Binding UPF0235 protein TEU_07805 with a nanobody

A valine followed by two glycines marks this site on UPF0235 protein TEU_07805, where a face of strands meets loops rich in charged residues. Every structure and outcome here is a computed prediction, and none has been tested in the laboratory.

The target: MGAKFLKDTKDGALLLIYVQPKAKKNGIEGVDEWRGRLKVRIQAPPVEGKANREVVKFFSKMLGADVEIVGGETSREKTLLIRGLSAEEVRKKLGL

The starting nanobody: EVQLVESGGGLVQAGGSLRLSCVASGIIISEHILAWYRQPPGNERDWVATIIDGGTVYADSVKGRFTVSRDNAKNTLYLQMNSLEPEDTATYYCWDKNSKIWGQGTLVTVSS

Numbering runs sequentially along each chain and follows no antibody scheme. Edits are always to the binder, and each trial is compared with the template, the best design so far.

1. What does D53→Y do in CDR2, where the aspartate rests against target K10? It is predicted to be strongly deleterious. No reliable pose emerges, so we can only infer that a bulky, uncharged ring is a poor substitute for a small acid beside this lysine.

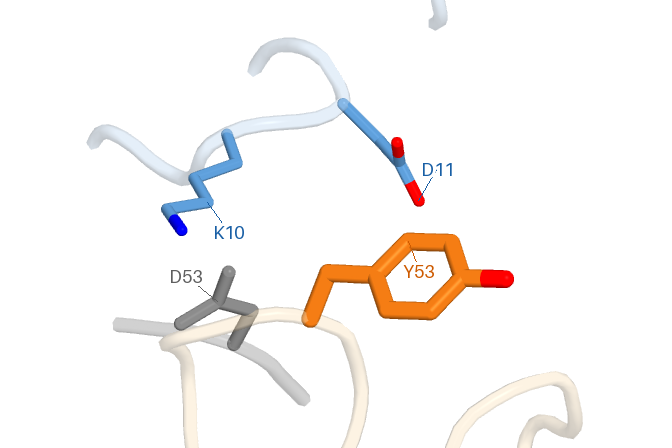
D53→Y near target K10 and D11, with the old side chain gray, the new one orange and target residues blue. Throughout, dashed lines are the polar contacts of just the one model drawn; a bond that most other predictions lack is treated as absent in the text.

2. How does I33→F fare in CDR1, where the isoleucine lies against target V70? Predicted binding is much weaker, and the model cannot place the nanobody with confidence. Both side chains are hydrophobic, so the ring's size or shape is the likely problem.

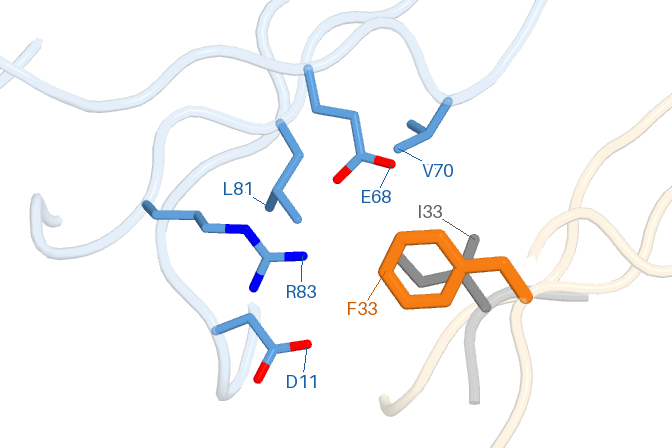
I33→F beside target E68, V70 and L81.

3. What about I52→M + G54→N + A59→S + K97→I? In CDR2, I52 touches target T9, L14 and L81, G54 grazes target D8, and A59 has no steady partner. In CDR3, K97 forms a salt bridge with target E68, packs against it and V70, and hydrogen-bonds to the I69 backbone. The combination is disfavored by the calculation and yields no dependable pose. Isoleucine cannot make the lysine's polar bonds, but no single edit can be blamed.

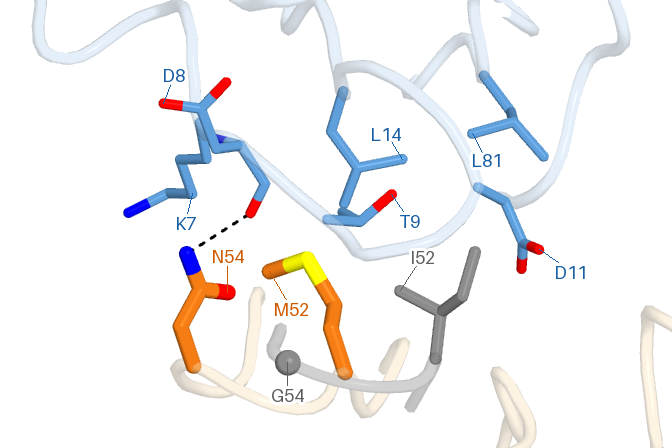
I52→M and G54→N among target D8, T9, L14 and L81.

4. What follows from T50→R, when this CDR2 threonine packs against target V70 and hydrogen-bonds to its backbone? The edit is expected to reduce affinity sharply. The pose becomes uncertain, perhaps because a long, charged side chain has no room so near the target's backbone.

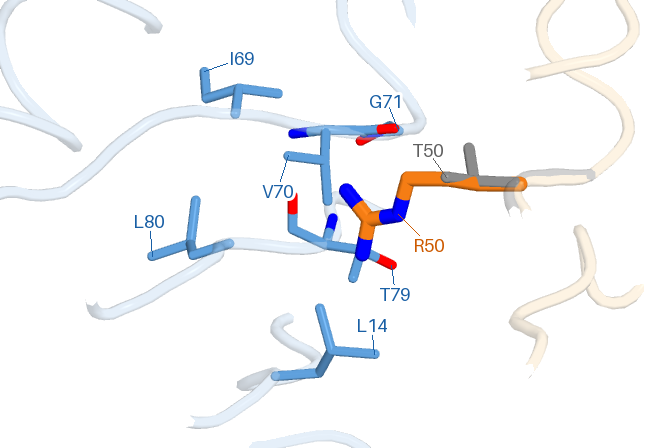
T50→R laid onto the template's pose, near target V70, G71 and T79.

5. What happens with G55→V, at a CDR2 position with no lasting target contact? It is predicted to boost binding. The valine settles against target K7 and T9, while binder D53 gains a hydrogen bond to the target's K10 backbone and binder T50 loses its packing on target V70. A small hydrophobic group probably covers surface that glycine leaves bare. V55 joins the template.

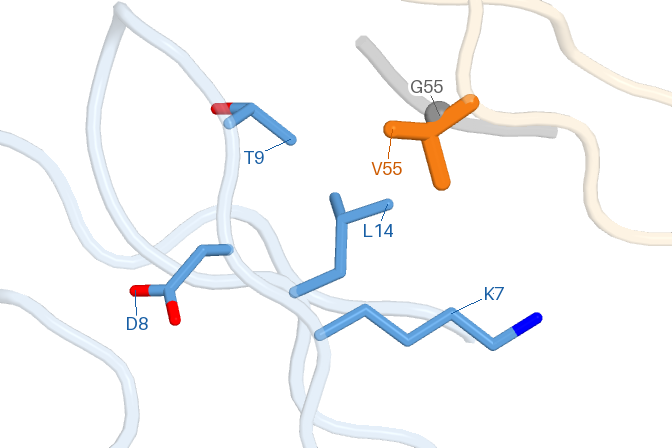
G55→V beside target K7, T9 and L14.

6. How does the interface respond to V57→Y, where the CDR2 valine contacts target K7 and T79? The calculation disfavors it heavily. The pose shifts, and the tyrosine lies on target T9, L14 and L81, hydrogen-bonding to D11. Binder Y37 and D53 lose their hydrogen bonds to target E73 and K10. The ring seems to find room only by displacing the nanobody, so its new contacts come at a cost.

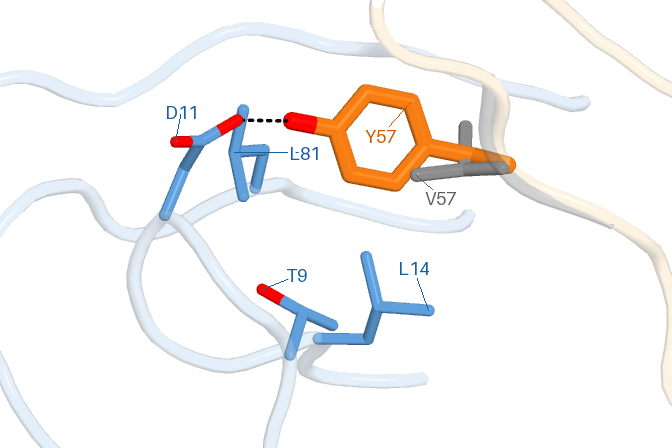
V57→Y near target T9, D11, L14 and L81, with the old binder laid onto the new pose.

7. What does Y58→E change, when this CDR2 tyrosine only brushes target R37? It is predicted to be neutral. The glutamate also just brushes the arginine and forms no salt bridge, which suggests that this side chain is too peripheral to matter much. The template keeps Y58.

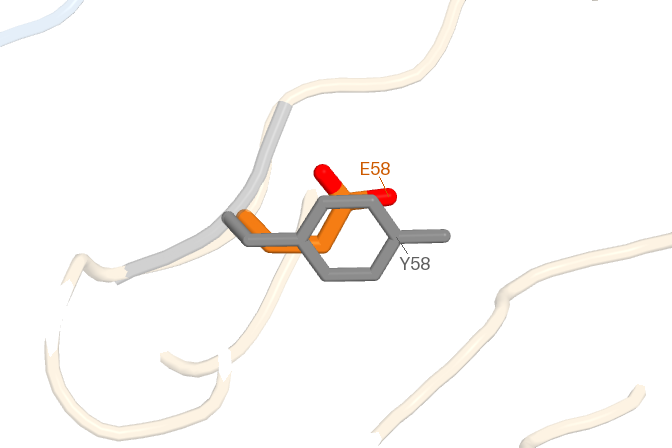
Y58→E, with no target residue near enough to be drawn.

8. What comes of T50→H, replacing the threonine that bonds to the backbone of target V70? Predicted binding is weaker. Histidine contacts target G71 and T79 and hydrogen-bonds to T79, but the V70 bond disappears, as does the packing of binder W47 on target G71. As with arginine, a larger side chain seems a poor match for the space.

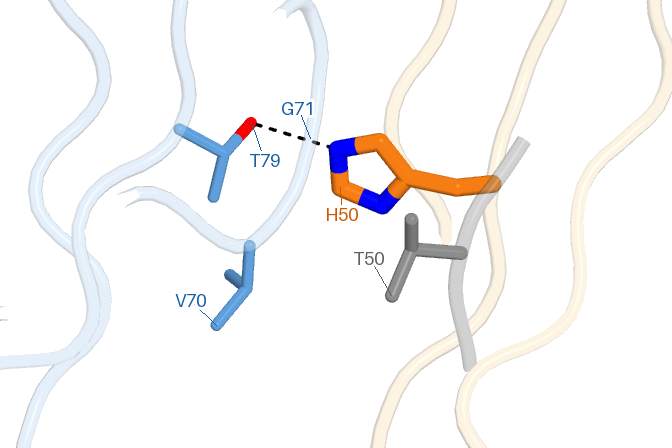
T50→H beside target V70, G71 and T79.

9. How does I52→T perform, now that the isoleucine leans on target L14? It is predicted to diminish binding. Threonine still reaches L14, though binder T56 loses a backbone hydrogen bond to target K7. A hydroxyl probably suits the leucine's surface less well than hydrocarbon does.

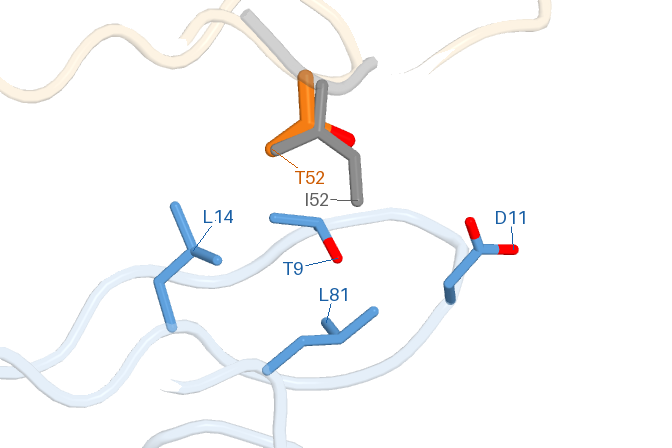
I52→T near target T9, L14 and L81.

10. What results from T50→L + D53→K + V57→S + K97→S? On the target, T50 bonds to the V70 backbone, D53 touches T9 and bonds to the K10 backbone, V57 meets K7 and T79, and K97 engages E68, I69 and V70. The set is predicted to be highly deleterious, with no trustworthy pose. Removing several polar bonds and putting a positive charge beside target K10 could each contribute.

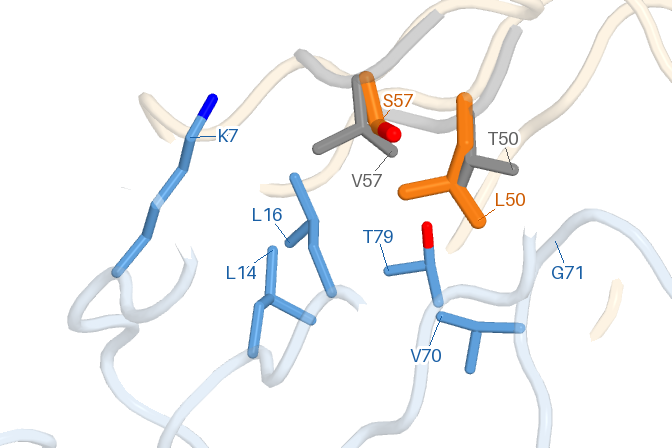
V57→S and T50→L laid onto the template's pose, near target K7, L16, V70 and T79.

11. What is the effect of I52→S at the contact with target L14? It is expected to reduce affinity. Serine hardly reaches target T9 or L14. Together with the threonine result, this suggests that the patch prefers a nonpolar partner.

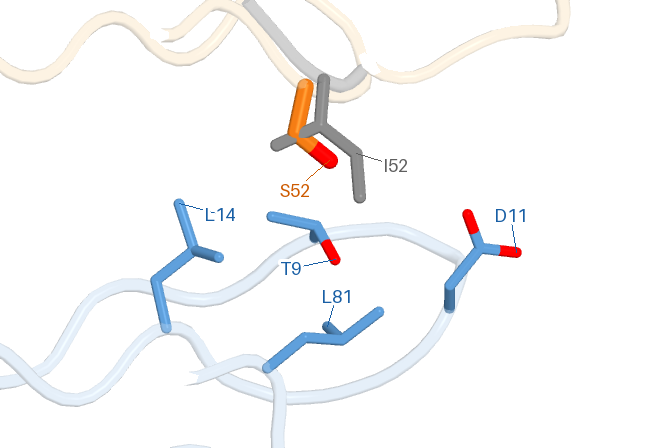
I52→S near target T9, L14 and L81.

12. Where does K97→H lead, given the lysine's salt bridge with target E68, backbone bond to I69 and packing on V70? The calculation favors it. Histidine hydrogen-bonds to E68 and still lies against V70, without the salt bridge or the I69 bond. A compact ring may serve both neighbors with less loss of flexibility, although the contacts alone do not explain the gain. H97 is carried forward.

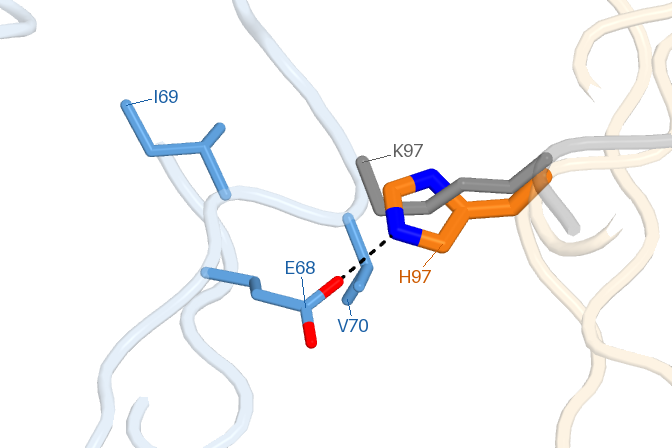
K97→H beside target E68, I69 and V70.

13. What does V57→T bring, with the valine now resting on target L16 and T79? Predicted binding is essentially unchanged. Threonine keeps both contacts and adds a hydrogen bond to T79. Its shape resembles valine's, and the new bond may simply repay the cost of taking a hydroxyl out of water. V57 stays.

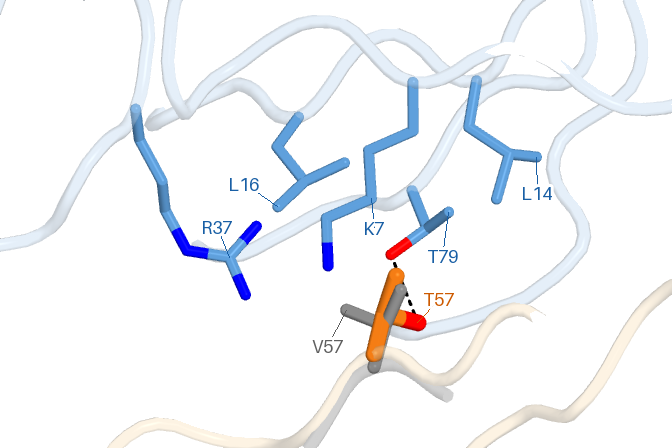
V57→T among target L16, R37 and T79.

14. How about T50→R + I52→T + T56→I + Y58→W? T50 bonds to the target's V70 backbone, I52 now contacts target T9, L14 and L81, and T56 and Y58 skim target K7 and R37, respectively. Predicted binding is far weaker, and no pose is convincing. R50 and T52 were each disfavored alone, making them likely contributors, so we learn little about the other two edits.

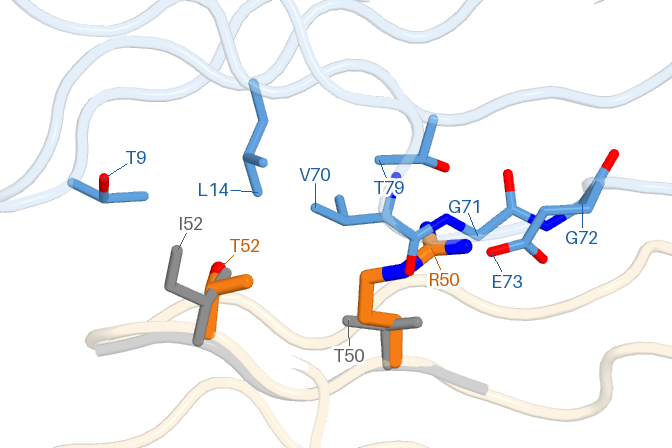
T50→R and I52→T laid onto the template's pose, near target T9, L14, V70 and G71.

15. What do I52→M + V57→D + Y58→W + H97→F do together? On the target, I52 covers T9, L14 and L81, V57 meets L16 and T79, Y58 skims R37, and H97 bonds to E68 and touches V70. The combination is predicted to be neutral. Methionine keeps the isoleucine's partners and adds target D11. Aspartate gains a salt bridge with target R37 and a hydrogen bond to T79, and the tryptophan's backbone also bonds to R37. Phenylalanine packs against target E68 and V70 without a hydrogen bond, and binder Y37 loses its bond to target E73. Gains and losses may cancel, and the template stands.

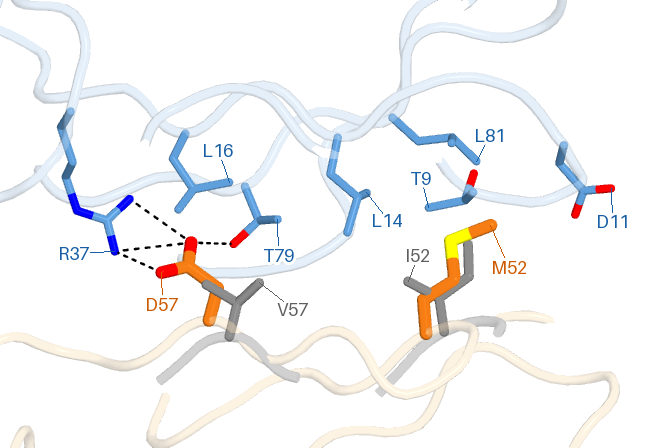
I52→M and V57→D among target L14, L16, R37, T79 and L81.

16. What follows from I29→V + H32→A + I52→V + T56→I? The two CDR1 residues have no steady target partners, I52 lies on target T9, L14 and L81, and T56 grazes target K7. The set is expected to enhance affinity. V52 keeps T9 and L14, while the other three make no lasting contact. Binder T50 and V57 regain packing on target V70 and K7, respectively. The loops may sit more comfortably, but no one edit can take the credit. All four enter the template.

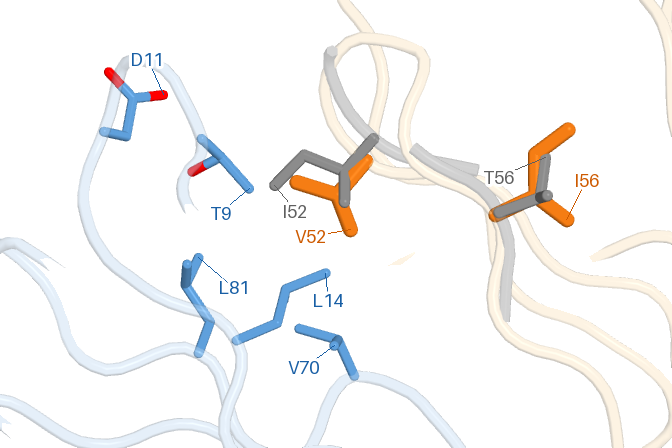
I52→V and T56→I near target T9, L14 and L81.

17. What happens with V57→G, where the valine now presses on target K7 and L16? It is predicted to diminish binding greatly. Glycine only grazes target T79, and binder R45 loses its backbone hydrogen bond to target T74. New bonds from binder Y58 and D60 to target R37 do not compensate. Removing the side chain probably leaves a gap and loosens the loop.

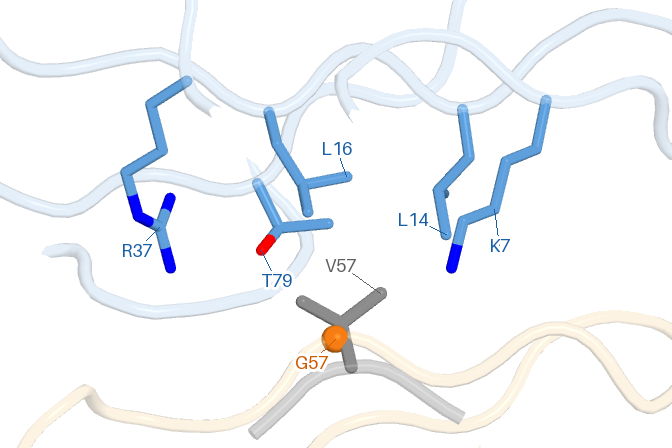
V57→G near target K7, L16 and T79.

The best design comes from trial 16 and carries I29→V + H32→A + I52→V + G55→V + T56→I + K97→H. Its modelled interface is confident, and its predicted binding is much stronger than the starting nanobody's.

Its sequence: EVQLVESGGGLVQAGGSLRLSCVASGIIVSEAILAWYRQPPGNERDWVATIVDGVIVYADSVKGRFTVSRDNAKNTLYLQMNSLEPEDTATYYCWDHNSKIWGQGTLVTVSS

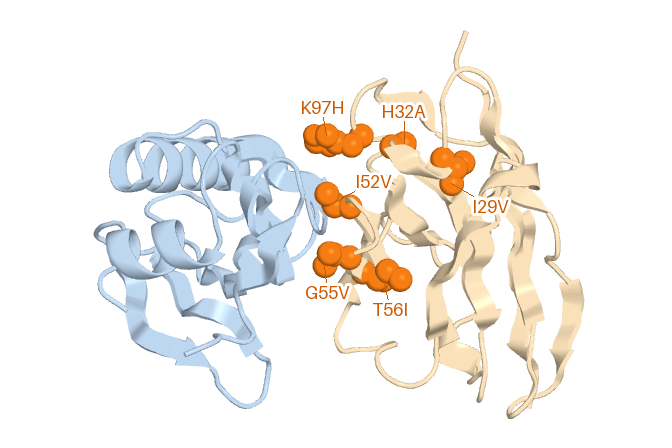
The whole final complex, with the target pale blue, the binder pale orange and side chains that differ from the start as orange spheres.

What, then, does this target want? The predictions favor modest hydrophobic side chains in CDR2 over target K7, T9, L14 and L16: valine at 55, valine or isoleucine at 52, and valine or the similarly shaped threonine at 57. Around target V70, they favor binder I33, a T50 that bonds to the backbone, and an H97 that also reaches target E68. Binder D53 suits the target's K10 loop.

The framework contributes too, although it is never edited here. Binder W47 lies over target G71 and G72, while binder Y37, R45 and D60 bond to target E73, T74 and R35, respectively.

The calculations argue against large rings at binder positions 33, 53 and 57, arginine or histidine at 50, small polar residues at 52, and glycine at 57. On the whole they favor side chains that fit the available space over those that merely add a polar bond.